# A two-helix minibinder against a chemotaxis receptor domain

A phenylalanine near the end of a helix is the landmark of this site, offering a binder both an aromatic ring and backbone atoms for hydrogen bonding. It belongs to a chemotaxis methyl-accepting receptor HlyB-like 4HB MCP domain-containing protein from unclassified Planctomycetota, of which the sequence shown may be a single domain.

Target: MSVNEQQRYKIYYKEDEIMAVCKDDINNLKTKLMDARTALVAMLGESDLTKQKECSAKVKSITEETLALFPKWIENAKGTNVEAKLKDLKDAWDIFRNTRDNEVIPNFFAGKVAEAKAVGGGIQKERFAKMSSAVDELLTMT

Starting minibinder, 63 residues: SFFEKLSLEELKEARKILEKGHAKAQKFYQEGYDPDIDYSEIALNFYLLIEEVDDLIAKKEAQ

Backbone model:
């Protein structure tokens, strides 16, 4: 095998590895989005403080996992049509999670339950639906 | 902070006191008990202290 063939082989496999965002990765993202949303909704319906905090701790934990994974997914999608879609999804998710973490959750624990529910069931529900659609599109692309 | 110097048992007792304060502030917010007092801000402050105490409890329990 010539040096040029070895270099082409190395570039080829490296590009495949970089472009390897698979359906399992997108399903993992889908599960994290759904599980965090489920935990938040459970928090809003819970009356016991300790159980409420268990729900919000789950939201935080899943969010930390998702924050760690997104850069890896975007890097692995570099140079593909999936990259732009993942970047757009990350931007939408940042708006969604920042509203959740800086408005909905603090208002809930401040006792502003009606306000927290109005945001969670209003603009946040719309944002989640858009993200869910983007995830479904990504599943067709992978 | 003050809580960092407490033992695990003392942290758990502090947590119980903070929970009562949080619950009372939320109740007063819902009732509008004194319209000149921002009870939601008080409740939020209790919640943030509970978060700090719970983090310290978790840290000591992991040792």
């Amino acid at each position: 095998m010539s040096v040029n063939e070895q270099q082409r082989y190395k570039i080829y496999y490296k590009e495949d590895e970089i472009m390897a965002v698979c359906k399992d990765d997108i399903n993992n993202l889908k599960t994290k989005l759904m599980d965090a949303r489920t935990a938040l909704v459970a928090m809003l319906g819970e009356s016991d403080l300790t159980k409420q905090k268990e729900c919000s701790a789950k939201v935080k934990s899943i969010t930390e996992e998702t924050l760690a994974l997104f850069p890896k997914w975007i890097e692995n999608a570099k140079g593909t049509n999936v990259e732009a879609k993942l970047k757009d999804l990350k931007d939408a998710w940042d708006i969604f999670r920042n509203t959740r973490d800086n408005e909905v959750i603090p208002n809930f624990f401040a006792g502003k339950v009606a306000e927290a529910k109005a945001v969670g069931g209003g603009i946040q529900k719309e944002r989640f639906a858009k993200m869910s659609s983007a995830v479904d599109e990504l599943l067709t692309m992978t | 902070s003050f809580f960092e110097k407490l033992s695990l048992e003392e942290l758990k007792e502090a947590r119980k006191i903070l929970e009562k304060g949080h619950a009372k502030a939320q109740k007063f917010y819902q009732e509008g008990y004194d319209p000149d007092i921002d009870y939601s801000e008080i409740a939020l402050n209790f919640y943030l202290l509970i978060e700090e105490v719970d983090d310290l409890i978790a840290k000591k329990e992991a040792q």

The phenylalanine is the target's F109. With P106, F108 and A110 it leads into a loop at G111 and K112, followed by V113 and E115. Another target helix supplies L49, T50 and K53, just after the loop residue D48. The binder's first helix reaches from T50 to the G111 loop, while its second lies against K53, P106, F109, A110 and K112.

All structures and binding effects described here come from computation, and none from measurement. Each candidate is made from the best design so far, called the current lead, and is compared with it.

## Y47Q

In the binder's second helix, Y47 packs against the target's K53 and F109. With glutamine in its place, the candidate is expected to be a much weaker binder. No reliable bound arrangement emerges. A ring can lie against both a phenylalanine and the hydrocarbon stem of a lysine, and a flexible, polar amide is probably a poor stand-in.

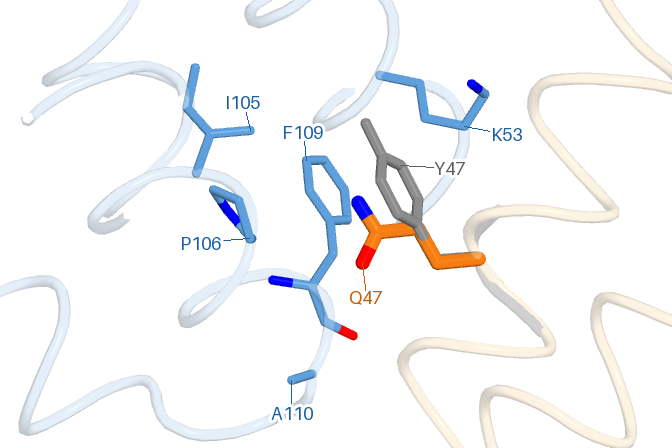
Y47Q near the target's K53, F109 and A110, with the variant laid onto the earlier pose, the old side chain gray, the new one orange and target residues blue. These views use one predicted model apiece and draw its polar contacts as dashes; the text counts only contacts that most of the models share.

## L44Q

One turn earlier, the binder's L44 rests on the target's P106 and A110. Substituting glutamine makes the modelled interaction far weaker, and the binder's placement becomes uncertain. Proline and alanine side chains offer no hydrogen-bonding partners, so an amide here would probably give up water and receive little in return.

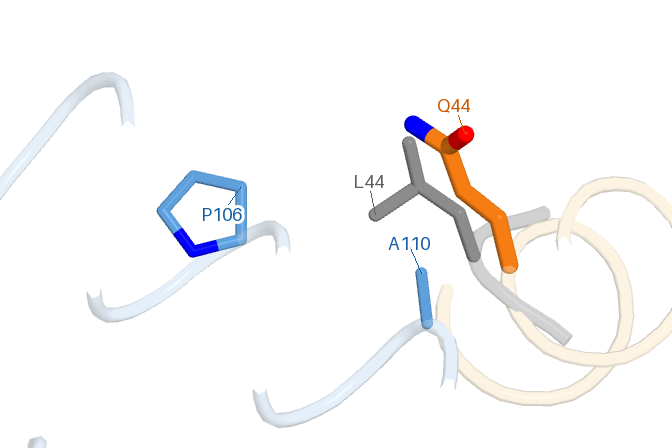
L44Q beside the target's P106 and A110.

## S40D

The small S40, also in the second helix, sits against the target's A110 and K112. The aspartate candidate is expected to bind much more weakly and has no dependable pose. Although a nearby lysine might seem to invite an acid, a carboxylate may be too large, or too costly to strip of water, this close to the end of the target's helix.

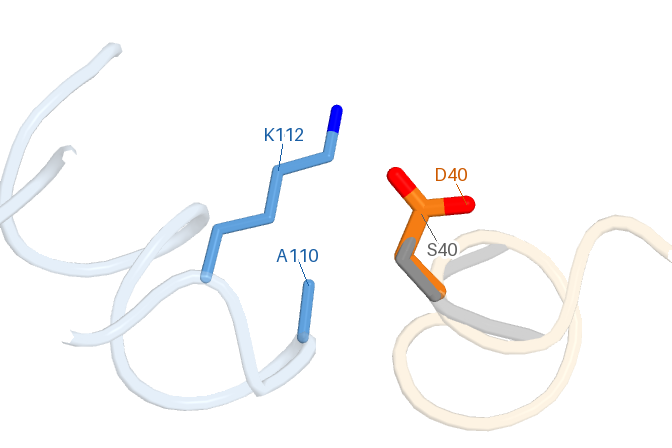
S40D laid onto the earlier pose, with the target's A110 and K112.

## A43I

The binder's A43 meets the target's A110, methyl group against methyl group. When it becomes isoleucine, the modelled interaction gets much weaker and no convincing complex forms. The likely trouble is space, since a branched side chain could hold the two helices apart.

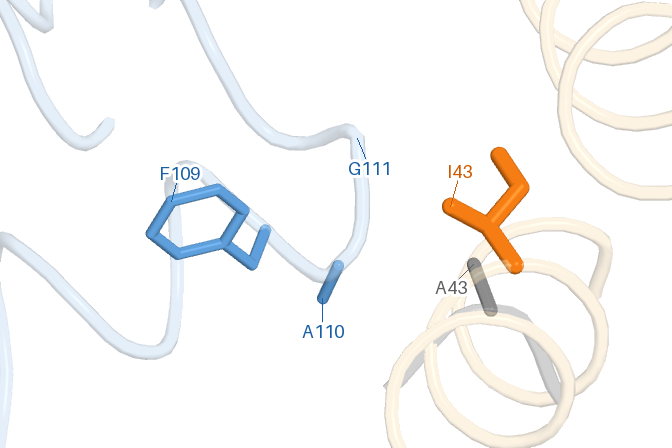
A43I with the target's F109, A110 and G111.

## R15H

In the first helix, R15 hydrogen-bonds to the target's T50. Histidine at this position is expected to give a far weaker binder. The pose is unresolved, though histidine's shorter reach is a possible cause. The starting design remains the current lead.

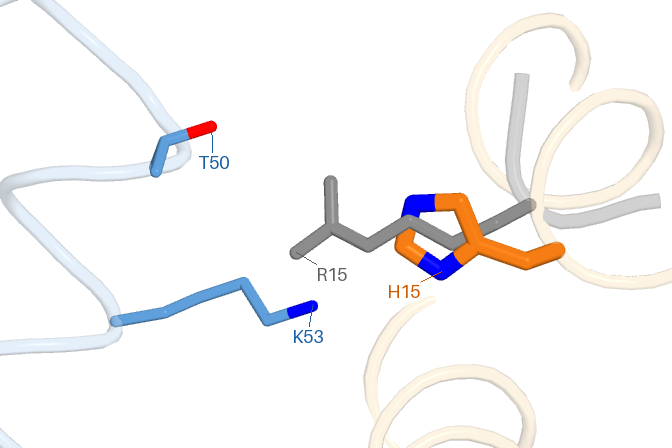
R15H near the target's T50 and K53.

## Y47F

This substitution removes only the hydroxyl from Y47, the binder residue lying against the target's K53 and F109. The modelled interaction gets stronger, and the candidate becomes the current lead.

F47 keeps both contacts and adds packing on the target's L49, while the binder's L44 slips away from P106. Taken with the glutamine result, this suggests that the ring is the useful part of the residue and that a wholly nonpolar one fits better beside a leucine.

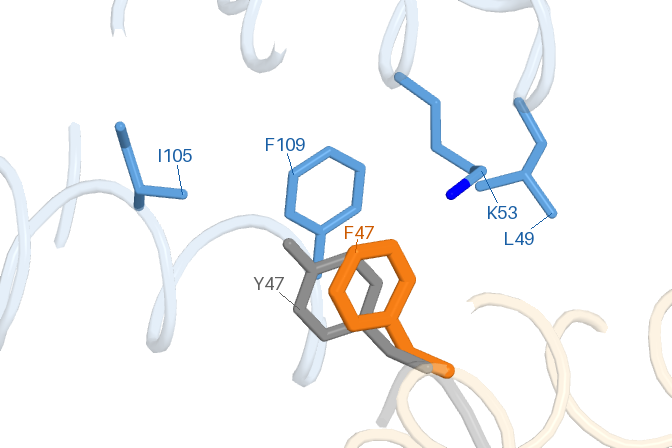
Y47F among the target's L49, K53, I105 and F109.

## Q26V/S40Y

The binder's Q26 hydrogen-bonds to the backbone of the target's F109 and packs on G111, while S40 lies against A110 and K112. Changed together to valine and tyrosine, they give a candidate expected to be a much weaker binder, with no trustworthy pose. Valine cannot make the side-chain hydrogen bond and tyrosine may crowd the serine's space, but the pair does not reveal which matters more.

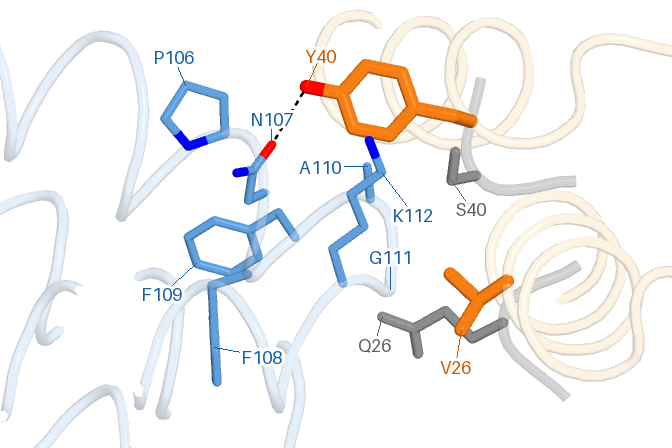
Q26V/S40Y with the target's P106 through K112.

## Y29R/E51M

In the current lead, the binder's Y29 covers the target's G111 and K112 and hydrogen-bonds to E115. Its E51 forms a salt bridge with the target's K53. With arginine at 29 and methionine at 51, the modelled interaction is far weaker and the complex is poorly defined. One substitution trades a ring for a positive charge near K112, and the other removes a charge partner of K53. Either or both could be responsible.

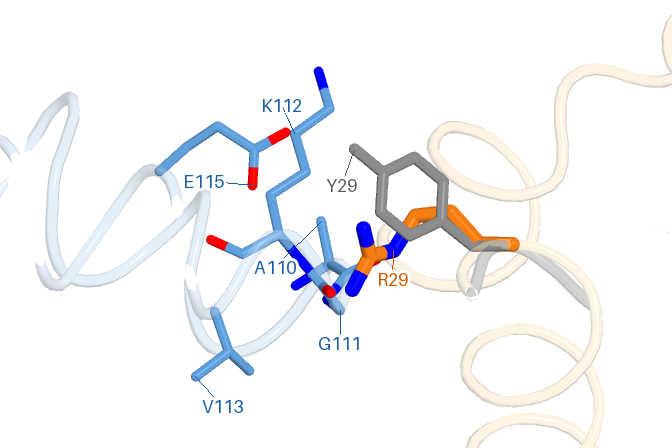
Y29R laid onto the earlier pose, near the target's G111, K112 and E115.

## F47I

The binder's F47 spans the target's L49, K53 and F109. Isoleucine keeps the position nonpolar but changes its shape. This candidate is expected to be a much weaker binder, and it finds no reliable placement. Hydrophobicity alone appears insufficient, perhaps because a short, branched group cannot cover what a flat ring does.

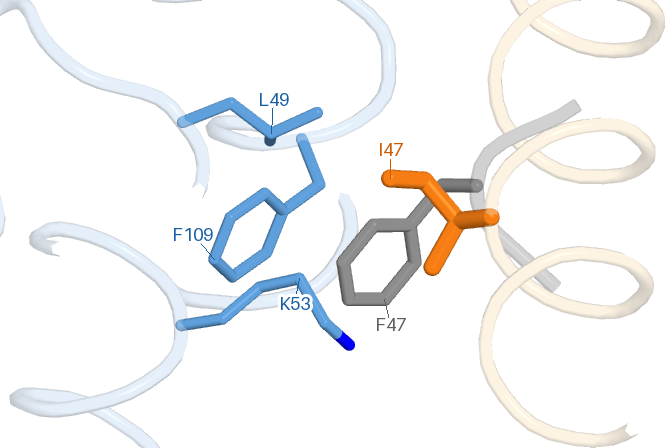
F47I with the target's L49, K53 and F109.

## R15K

Lysine preserves the charge of the binder's R15, the hydrogen-bond partner of the target's T50. The modelled interaction gets much weaker, leaving the pose in doubt. Positive charge is apparently not enough here, and the size or flat shape of arginine's tip may count for more.

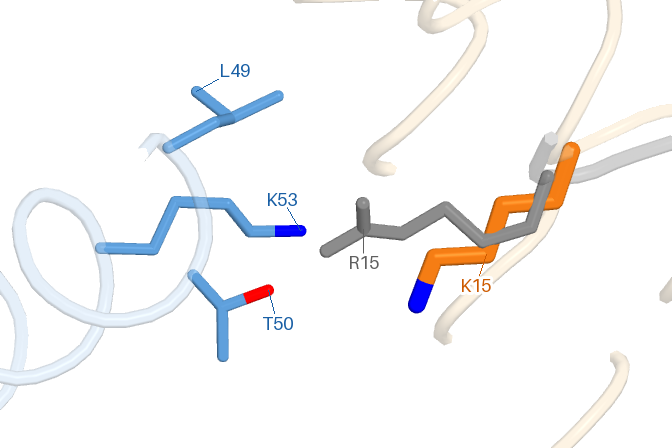
R15K beside the target's L49, T50 and K53.

## H22L

From the first helix, H22 hydrogen-bonds to the backbone of the target's F109. Replacing it with leucine is expected to yield a far weaker binder, and no credible bound structure results. Leucine has no polar side-chain atom, so it would probably cover that backbone group without satisfying it.

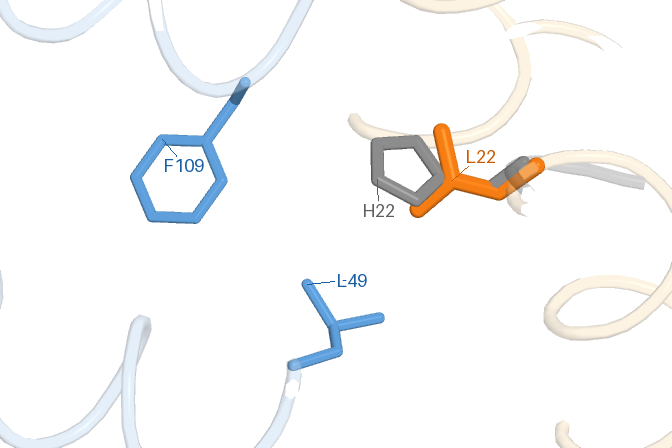
H22L laid onto the earlier pose, with the target's L49 and F109.

## R15Y

Here the binder's R15, with its hydrogen bond to the target's T50, gives way to tyrosine. The modelled interaction is essentially unchanged, and the current lead keeps its arginine.

Y15 only grazes the target's L49, T50 and K53, so the original hydrogen bond seems dispensable. Arginine and tyrosine both offer a flat group and a long reach, a combination that histidine and lysine lack. That may be what the position needs, although such light contacts do not establish it.

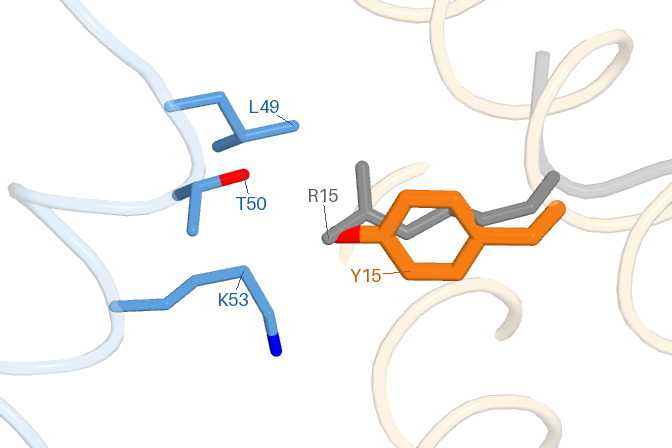
R15Y near the target's L49, T50 and K53.

## F47L/D54K

The binder's F47 packs on the target's L49, K53 and F109, and its D54 both touches K53 and forms a salt bridge with it. With leucine and lysine in these places, a much weaker binder is expected. The candidate has no well-defined pose. Losing the ring and setting a positive charge beside K53 are both plausible causes, and their effects cannot be separated.

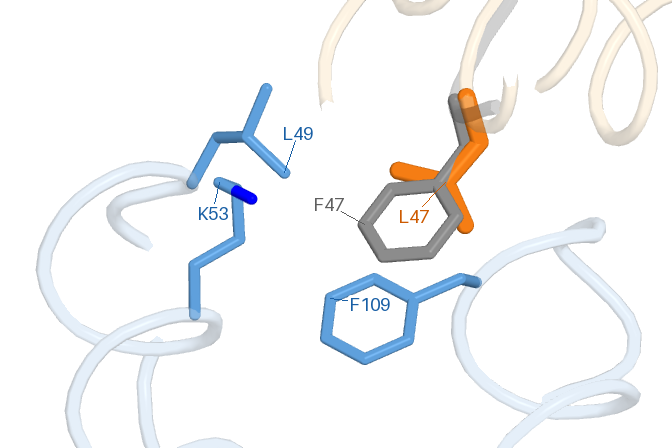
F47L laid onto the earlier pose, with the target's L49, K53 and F109.

## Y29R/F47I

This candidate replaces two binder rings: Y29, which meets the target's G111, K112 and E115, and F47, which meets L49, K53 and F109. The modelled interaction becomes far weaker, with no dependable arrangement of the chains. F47I has a similarly large effect alone, so the result says little about arginine at 29 except that it does not compensate.

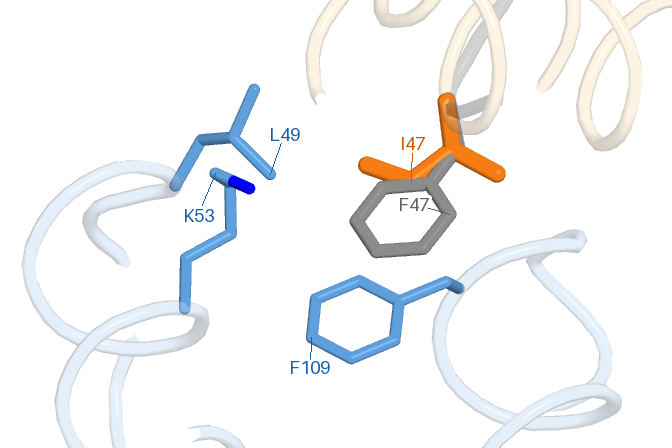
F47I laid onto the earlier pose, beside the target's L49, K53 and F109.

## Y29D

Aspartate now replaces the binder's Y29, which lies over the target's G111 and K112 and hydrogen-bonds to E115. The candidate is expected to be a much weaker binder, and its position on the target is uncertain. Aspartate probably covers too little of the loop, and it brings a negative charge toward E115. The Y47F design is still the current lead.

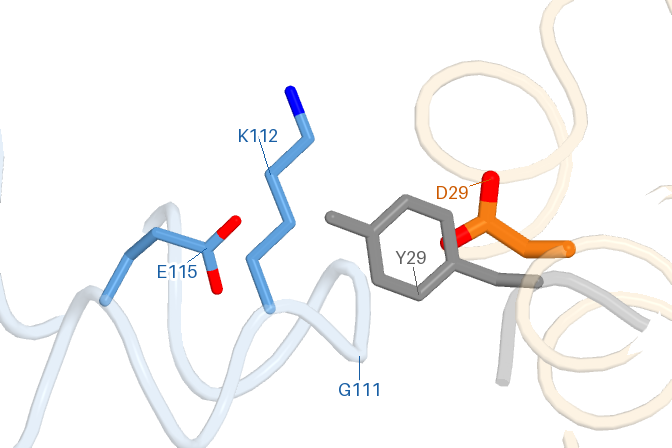
Y29D with the target's G111, K112 and E115.

## L44W

In the current lead, the binder's L44 touches only the target's A110. Enlarging it to tryptophan makes the modelled interaction far stronger, and this candidate takes over as the current lead.

W44 packs on the target's P106, F109 and A110. Its broad indole ring probably covers a nonpolar patch that leucine only partly reaches, which also fits the poor showing of glutamine.

The surrounding contacts shift. The binder's S40 exchanges packing on A110 for a hydrogen bond to that residue's backbone, and Y29 gains packing on E115. The binder's Q26 and Q30 lose their hydrogen bonds to the backbones of F109 and G111, respectively, and its E19 comes close to the like-charged D48 of the target. The gains appear to outweigh these costs.

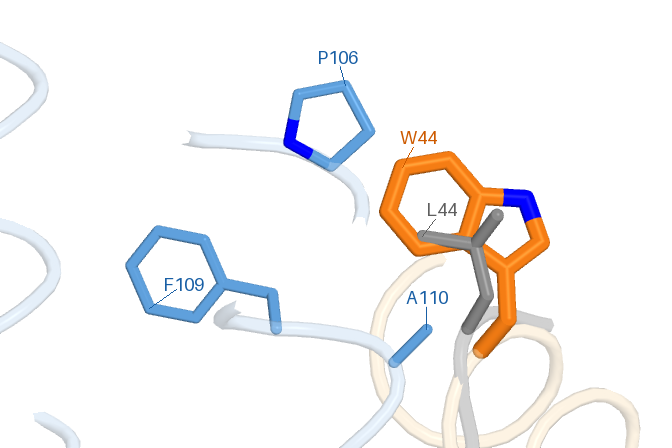
L44W with the target's P106, F109 and A110.

## I50H

The binder's I50, in the second helix, packs against the target's L49 and K53. With histidine there, the candidate is expected to be a weaker binder and is not carried forward.

H50 keeps both contacts and adds a hydrogen bond to K53. Elsewhere, the binder's E19 gains a hydrogen bond to the target's T50 as R15 loses its own, H22 packs on L49, and Q26 packs on V113. The added contacts do not explain the decline. One possibility is that a polar ring suits the surface of L49 less well than isoleucine does.

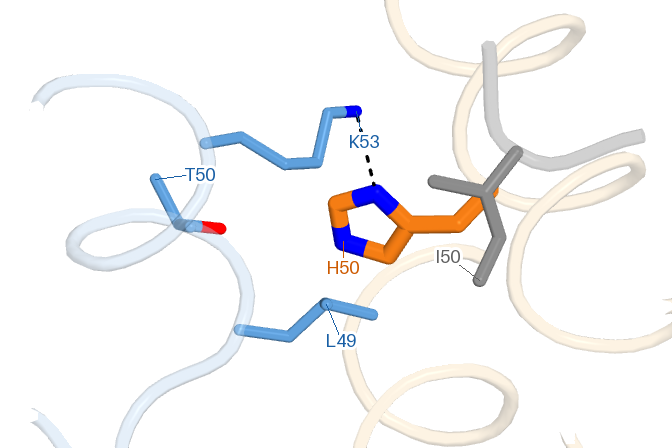
I50H near the target's L49, T50 and K53.

## R15G

Glycine removes the whole side chain of the binder's R15, which still hydrogen-bonds to the target's T50 in the current lead. The modelled interaction gets much weaker.

G15 makes no lasting contact with the target. The binder's Q26 regains its bond to the F109 backbone, S40 returns from hydrogen bonding to packing on A110, Y29 stops packing on E115, and E19 is no longer close to D48. The result fits a need for a large side chain at 15, and glycine may also loosen the first helix.

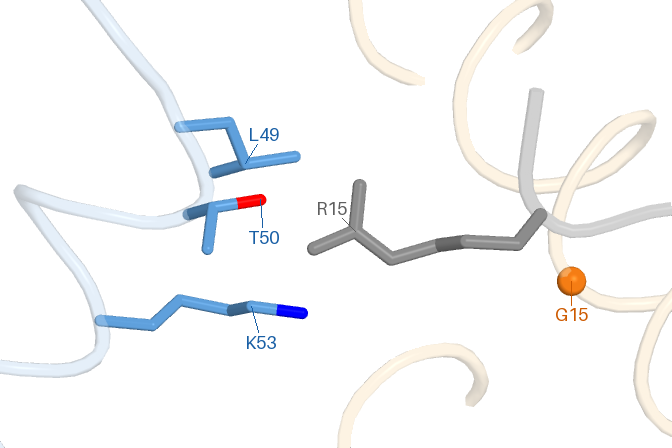
R15G with the target's L49, T50 and K53.

## Y33K/L48Q

The binder's Y33 lies in the loop between its helices and L48 lies in the second helix. Neither has a steady contact with the target. With lysine at 33 and glutamine at 48, the candidate is expected to be a stronger binder, and it becomes the current lead.

The new side chains make no steady target contact either. However, the binder's Q30 recovers its hydrogen bond to the G111 backbone, and F47 gains steadier packing on L49. The benefit is presumably indirect, perhaps from more polar surface residues or a small adjustment of the helices, and it cannot be assigned to either substitution alone.

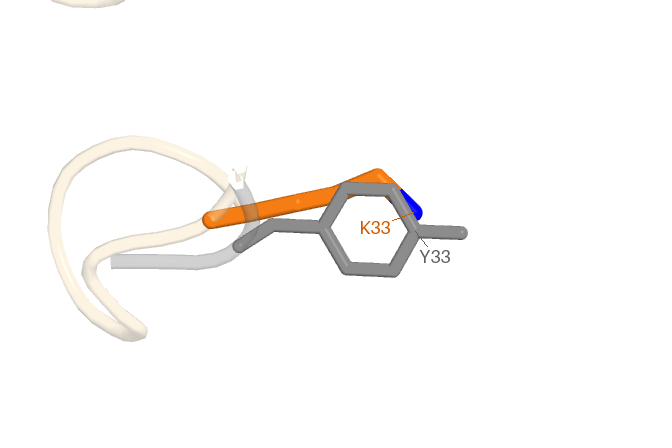
Y33K, with no target residue close enough to be drawn.

## The resulting design

The best design overall carries Y33K/L44W/Y47F/L48Q. It is expected to be a far stronger binder than the starting design, and its interface is predicted with confidence.

Final sequence: SFFEKLSLEELKEARKILEKGHAKAQKFYQEGKDPDIDYSEIAWNFFQLIEEVDDLIAKKEAQ

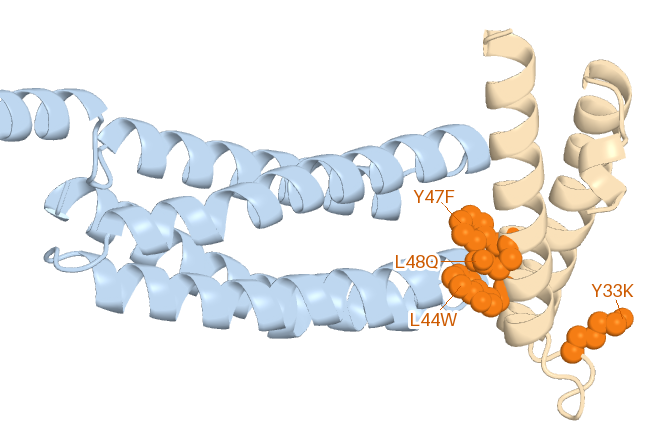
The final complex, with the target pale blue, the binder pale orange and the side chains that differ from the start as orange spheres.

## What this target wants from a binder

The predictions favor two aromatic residues in the binder's second helix, both touching the target's F109. Tryptophan at 44 also covers P106 and A110, and phenylalanine at 47 also reaches L49 and K53. Glutamine fares badly at both positions, as does isoleucine at 47. Beside them, small residues are preferred where the binder meets A110: serine over aspartate at 40, and alanine over isoleucine at 43.

Around the target's K53, the favored design has a nonpolar isoleucine at 50 and the acids E51 and D54. Keeping those salt bridges is prudent, though the acids were changed only alongside other substitutions.

The binder's first helix supplies hydrogen bonds to the target's backbone, finally from H22 to F109, Q26 to F108 and Q30 to G111. Of these positions, only 22 was changed alone, and leucine is strongly disfavored there. Tyrosine at 29 covers the G111 and K112 loop and bonds to E115, where aspartate is a poor replacement. Position 15 accepts arginine or tyrosine, while histidine, lysine and glycine are best avoided. Away from the contact surface, the predictions favor lysine at 33 and glutamine at 48 as a pair.